Target, a thioredoxin domain-containing protein from Bacteroidota: MNIKLVNFEQLKPAYINNDDVLYVVNFWATWCGPCVKELPHFMEVYEEFKSNKKFKMILVSLDDSDNLETAVKSFIVRMNLKGEIYLLDDIKKMNEWIPAVNKDWSGSIPATLVIKNGQTLSFDSRELSKNELIERIEKYL

Starting binder, a nanobody (VHH): DVQLQESGGGLVQAGGSLRLSCAASGSSISDLNPGWWRQAPGKEREFVARIFFGRATFLADSVKGRFTISIDSAENTLALQMNRLKPEDTAVYYCFAEGRDDYWGQGTQVTVSS

The site includes the target's Trp31 to Pro34 stretch, a helical patch from Met94 to Pro99, and loops bearing Asp64, Ile91 and Ser106 to Ile109. At the start, the binder's CDR2 covers the helical patch, its CDR3 meets target Trp31, Gly33 and Ser108, and its framework Trp37 and Phe47 rest on target Ser106. Residues are numbered sequentially along each chain, not by an antibody scheme. All structures and binding effects here are computed, with no experimental measurement behind them. Each design is compared with its parent, the best design up to that point.

The first design makes the replacement N33Y in CDR1, where binder Asn33 only grazes target Trp31. The variant is annotated as preserving predicted affinity, and the parent stays. Tyr33 lies against Trp31 and hydrogen-bonds to it, and binder Gly99 gains a backbone bond to target Gly33. Losses elsewhere, including the bond from binder Thr57 to target Asn95, may cancel these gains.

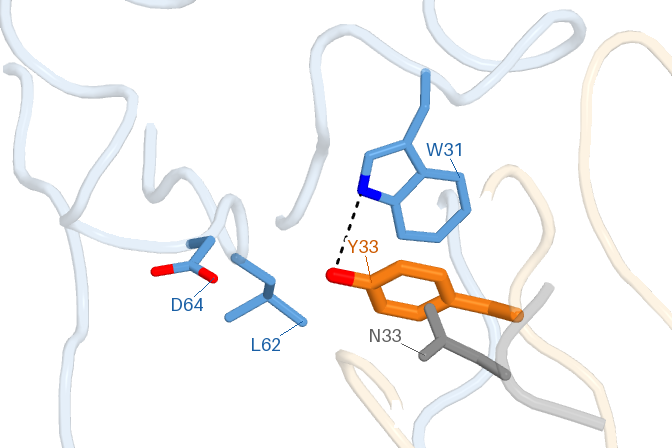
N33Y beside target Trp31, Leu62 and Asp64, with the old side chain in gray, the new one in orange and target residues in blue. Throughout, dashed lines are the polar contacts of just the one model drawn; the text counts only contacts that most of the models share.

T57V changes a CDR2 threonine that makes a backbone hydrogen bond to target Asn95. The predicted outcome is a large loss of binding, so Thr57 is kept. The variant cannot be placed reliably on the target. Valine is similar in size and has the same backbone, so the threonine hydroxyl may help shape the loop, though the contacts do not show this.

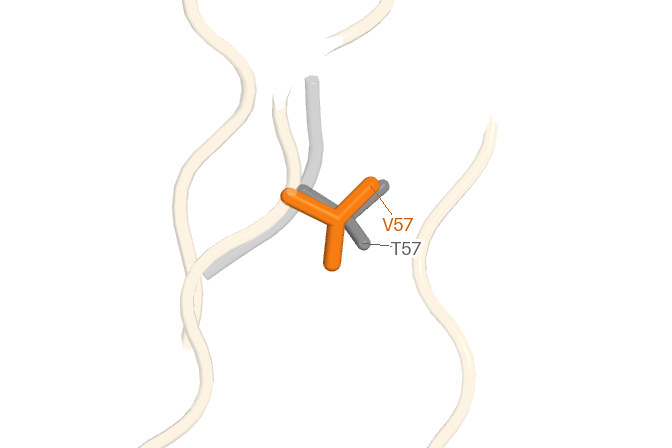
T57V, laid onto the parent's pose.

A56G removes the methyl group of a CDR2 alanine at the edge of target Ile91 and Met94. Against the parent, predicted binding is stronger, and A56G is carried forward. Gly56 itself still makes little contact, but binder Arg55 gains a salt bridge to target Asp64, binder Phe58 reaches target Met94, and binder Lys64 meets target Asn95. Glycine's backbone freedom probably lets the loop settle more closely.

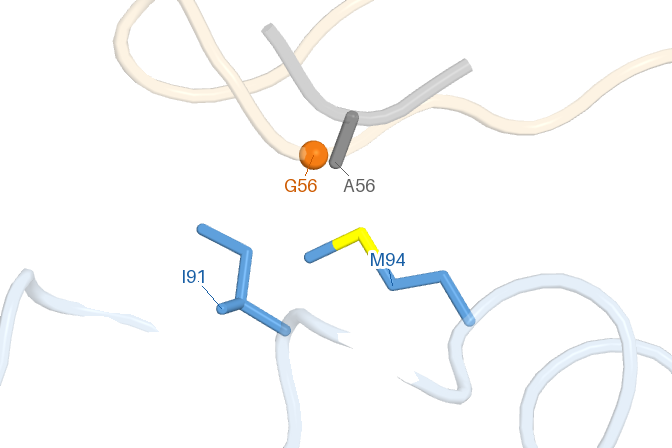
A56G with target Ile91 and Met94.

N33Y+F52V+E98Q alters all three CDRs. In this parent, binder Asn33 rests on target Trp31, and binder Phe52 on target Met94, Ile98 and Gly107. Binder Glu98 contacts target Trp31 and Ser108 and hydrogen-bonds to the Ile109 backbone. The model predicts greatly improved binding, and this design becomes the parent.

Tyr33 now lies against target Trp31 and Gly107 and bonds to the Gly107 backbone. Val52 retains only Met94, while Gln98 keeps the Ser108 and Ile109 contacts. Since N33Y alone is neutral, the smaller valine may be making room for tyrosine at Gly107, and glutamine may hold the bond without the cost of burying a charge. No single replacement can be credited.

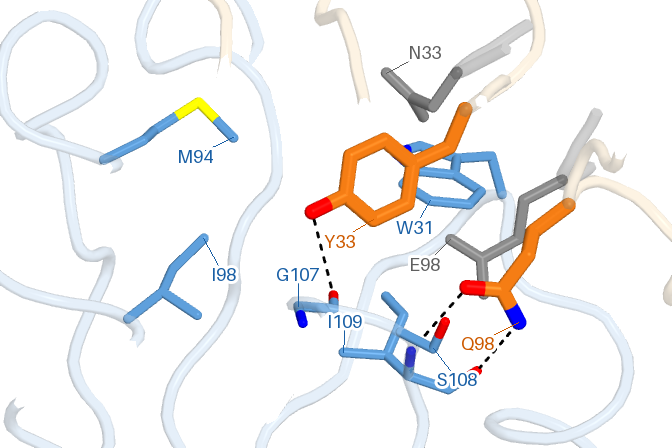
E98Q and N33Y among target Trp31, Gly107, Ser108 and Ile109.

Q98W puts an indole in place of the CDR3 glutamine that touches target Ser108 and bonds to the Ile109 backbone. The computed annotation is probably a far worse binder, and Gln98 stays. No dependable pose emerges. Tryptophan is likely too bulky here and unable to reproduce the bond that both glutamate and glutamine make.

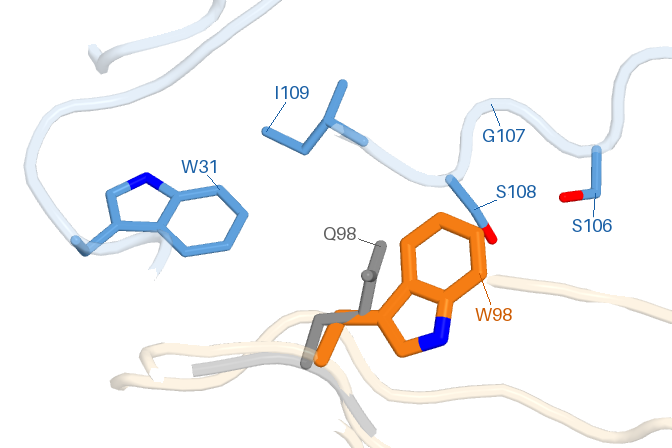
Q98W laid onto the parent's pose, near target Trp31 and Ser106 to Ile109.

Y33R+D101T replaces the binder tyrosine spanning target Trp31 and Gly107, along with a CDR3 aspartate that skims target Pro34. The predicted binding call is a large loss, and neither replacement is kept. The model finds no convincing placement. Losing the tyrosine ring is a plausible cause, although D101T may contribute.

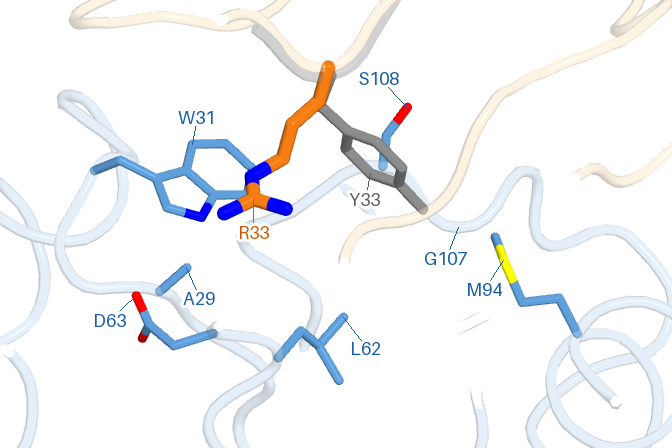
Y33R laid onto the parent's pose, near target Trp31, Leu62, Asp63 and Gly107.

F53R+F96Q replaces two binder phenylalanines. In this parent, Phe53 in CDR2 has no persistent target contact, and Phe96 in CDR3 only brushes target Ser108. The variant is annotated as enhancing predicted affinity and becomes the parent. Arg53 lies along target Asp64 and Ile91 and forms salt bridges with Asp64 and Asp89, while Gln96 has no lasting contact. Binder Arg55 gives up its own bridge to Asp64, and binder Val52 reaches Ile91. Pairing a cation with this acidic patch is the likelier source of the gain, but the replacements are not tested separately.

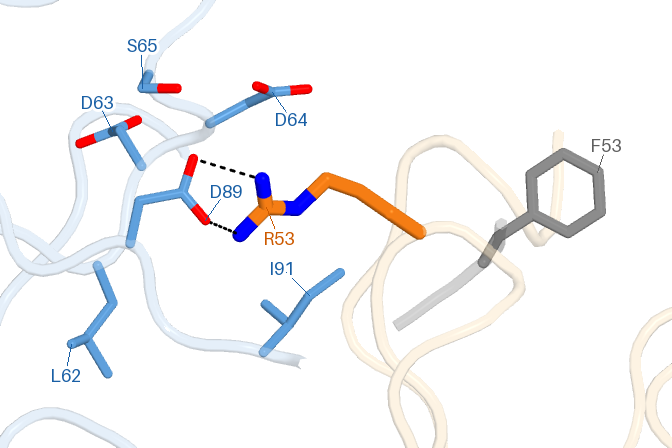
F53R with target Asp63, Asp64, Asp89 and Ile91.

Y33W+G99Q enlarges the binder ring that sits on target Trp31 and Gly107, and adds a side chain to the CDR3 glycine that bonds backbone to backbone with target Gly33. The computed outcome is a large loss of binding, so the parent stands. Trp33 touches target Trp31 and Leu62 but loses Gly107 and its hydrogen bond, and binder Val52 leaves target Ile91. Gln99 keeps the Gly33 bond, and its CDR3 neighbours even gain contacts. The missing tyrosine hydroxyl may outweigh these, or position 99 may need glycine's flexibility.

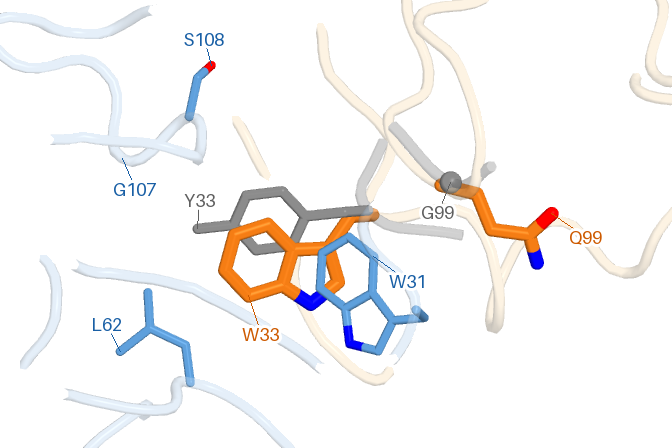
Y33W+G99Q with target Trp31, Leu62, Gly107 and Ser108.

L59N+R100K changes a CDR2 leucine with a backbone bond to target Asn95, and a CDR3 arginine that now only skirts target Trp31, Gly33 and Pro34. Against the parent, modelled binding is equivalent, and the pair is not adopted. Asn59 keeps the backbone bond, and Lys100 stays peripheral. Neither original side chain seems to contribute much directly.

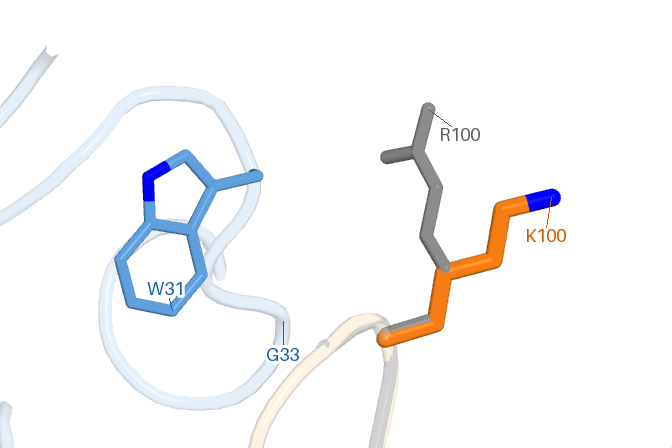
R100K near target Trp31 and Gly33.

R55F places an aromatic ring where a CDR2 arginine leans on target Ile91. The model predicts severely impaired binding, and Arg55 is retained. The binder shifts to a different pose, with Phe55 just reaching target Val36. Even without its salt bridge, arginine may help orient CDR2 toward the acidic patch.

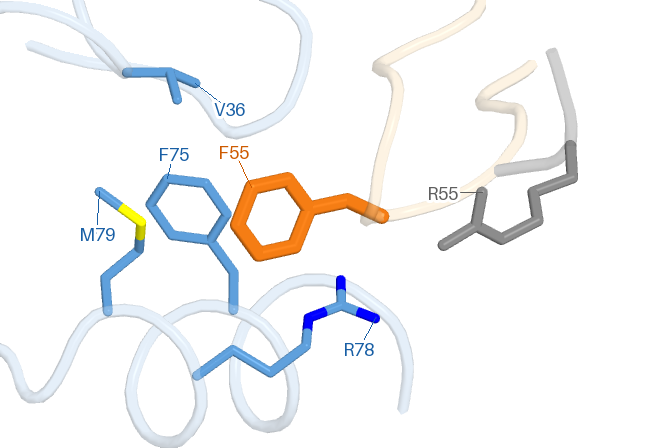
R55F with the parent laid onto the new pose, near target Val36, Phe75, Arg78 and Met79.

R55I+L59I+Q98N changes three binder residues: Arg55 on target Ile91, Leu59 bonded to target Asn95, and Gln98 at target Ser108 and Ile109. The prediction marks it as probably a much worse binder, and it is set aside. With no trustworthy pose, the cause is uncertain. Asparagine may be too short to reach the Ile109 backbone, and two beta-branched residues could distort CDR2.

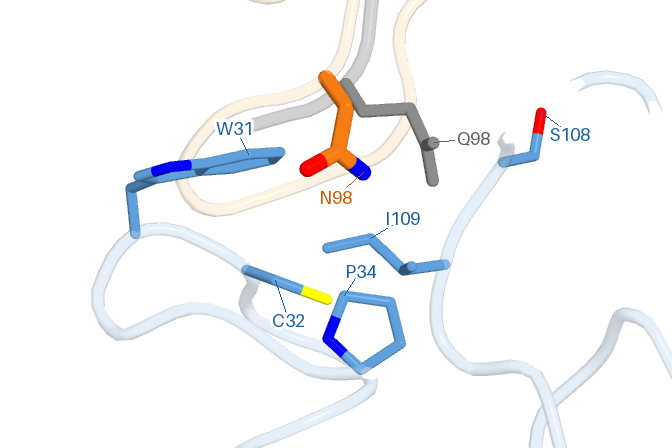
Q98N laid onto the parent's pose, near target Trp31, Pro34, Ser108 and Ile109.

Y33D+L59V+R100Y replaces the binder's tyrosine on target Trp31 and Gly107, its leucine bonded to target Asn95, and its peripheral CDR3 arginine. The computed binding call is a large loss, leaving the parent in place. Asp33 and Val59 hardly reach Trp31 and Asn95, respectively. Tyr100 contacts target Gly33 and takes over the backbone bond from binder Gly99, while binder Arg53 loses its bridge to target Asp64. The new contact apparently cannot offset weakening across CDR1 and CDR2.

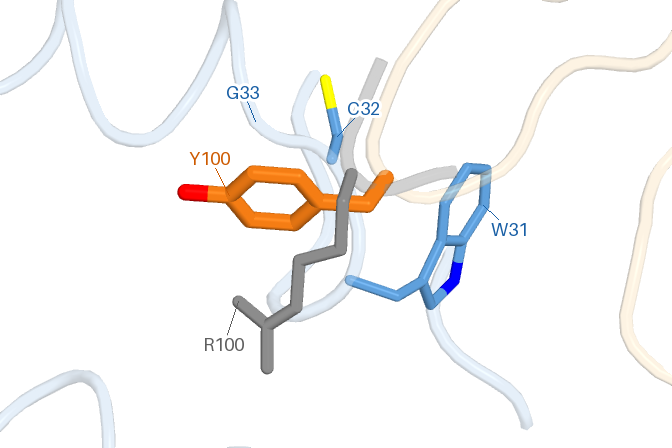
R100Y with target Trp31, Cys32 and Gly33.

R100Q removes the charge from the binder arginine at the fringe of target Trp31, Gly33 and Pro34. The variant is annotated as affinity-preserving in the prediction, and the parent is unchanged. Gln100 makes the same faint contacts, which suggests that a positive charge is dispensable here.

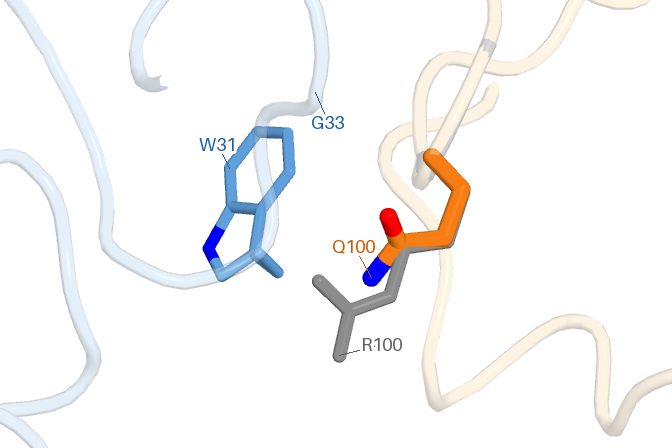
R100Q near target Trp31 and Gly33.

G56L+L59I changes the CDR2 glycine bordering target Ile91 and Met94, and the leucine with a backbone bond to target Asn95. The modelled outcome is a large loss of binding, and both replacements are dropped. Leu56 settles on Ile91, but binder Arg55 loses its contact there, and Ile59 no longer bonds to Asn95. Leucine may displace its neighbour. Beta-branching at 59 may also disturb the backbone, since valine loses the same bond whereas asparagine keeps it.

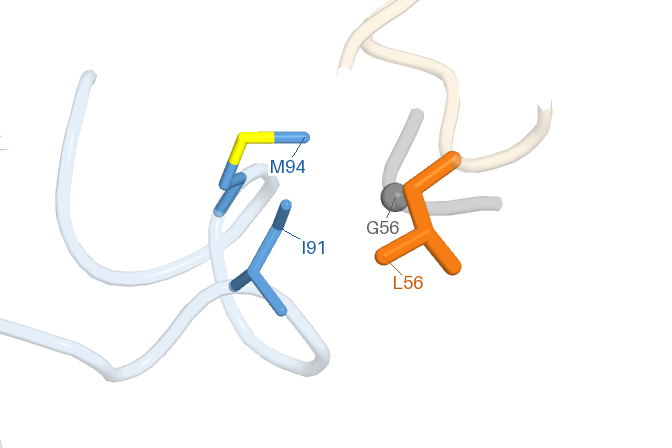
G56L with target Ile91 and Met94.

R50L+G99W replaces the CDR2 arginine that hydrogen-bonds to target Ser108 and the Ser106 backbone, together with the CDR3 glycine paired with target Gly33. Against the parent, predicted binding is far weaker, and the design is not kept. Its position on the target is unresolved. Leucine cannot make arginine's side-chain bonds, and tryptophan may crowd target Trp31, so either could be responsible.

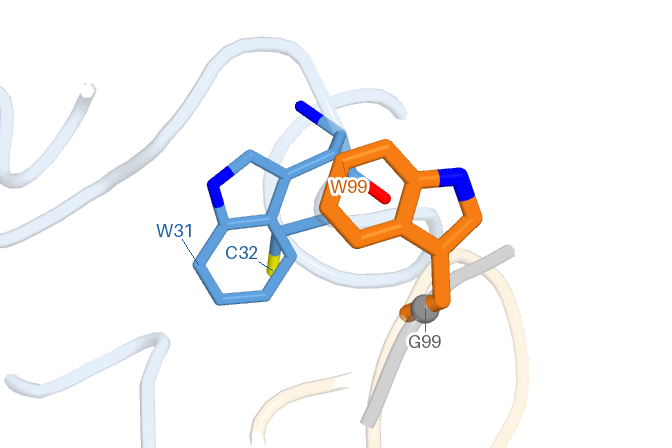
G99W laid onto the parent's pose, near target Trp31 and Cys32.

The best design overall is N33Y+F52V+F53R+A56G+F96Q+E98Q. It is predicted to bind far better than the starting nanobody, and its interface is modelled with confidence.

Final sequence: DVQLQESGGGLVQAGGSLRLSCAASGSSISDLYPGWWRQAPGKEREFVARIVRGRGTFLADSVKGRFTISIDSAENTLALQMNRLKPEDTAVYYCQAQGRDDYWGQGTQVTVSS

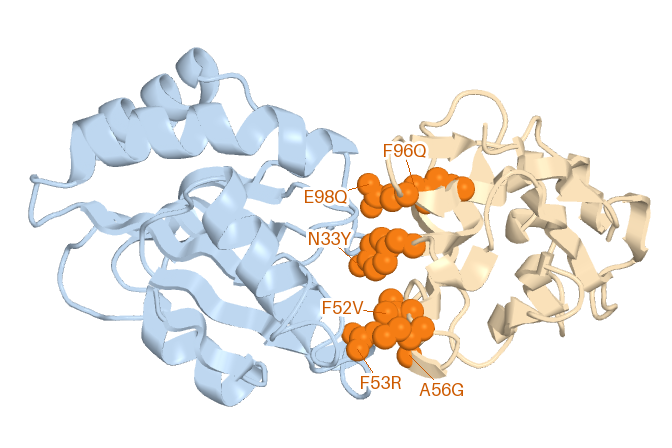
The final complex, with the target in pale blue, the binder in pale orange and side chains that differ from the start as orange spheres.

The predictions favor a binder that hydrogen-bonds along the target's Ser106 to Ile109 loop, using arginine at binder position 50, glutamine at 98 and tyrosine at 33, the last accompanied by a compact valine at 52. Binder Trp37 and Phe47 cover target Ser106, and the ring of binder Phe58 covers the helical patch. Arginine at binder position 53 suits target Asp64 and Asp89, supported by arginine at 55 and glycine at 56. Binder Thr57, Leu59 and Gly99 add backbone bonds, while position 100 accepts lysine or glutamine.

The predictions disfavor valine at binder position 57, phenylalanine at 55 and tryptophan at 98, each tested alone. Less certainly, because they come in combinations, they also disfavor replacing Tyr33 or Arg50, shortening Gln98, adding bulk at Gly56 or Gly99, and beta-branching at 59.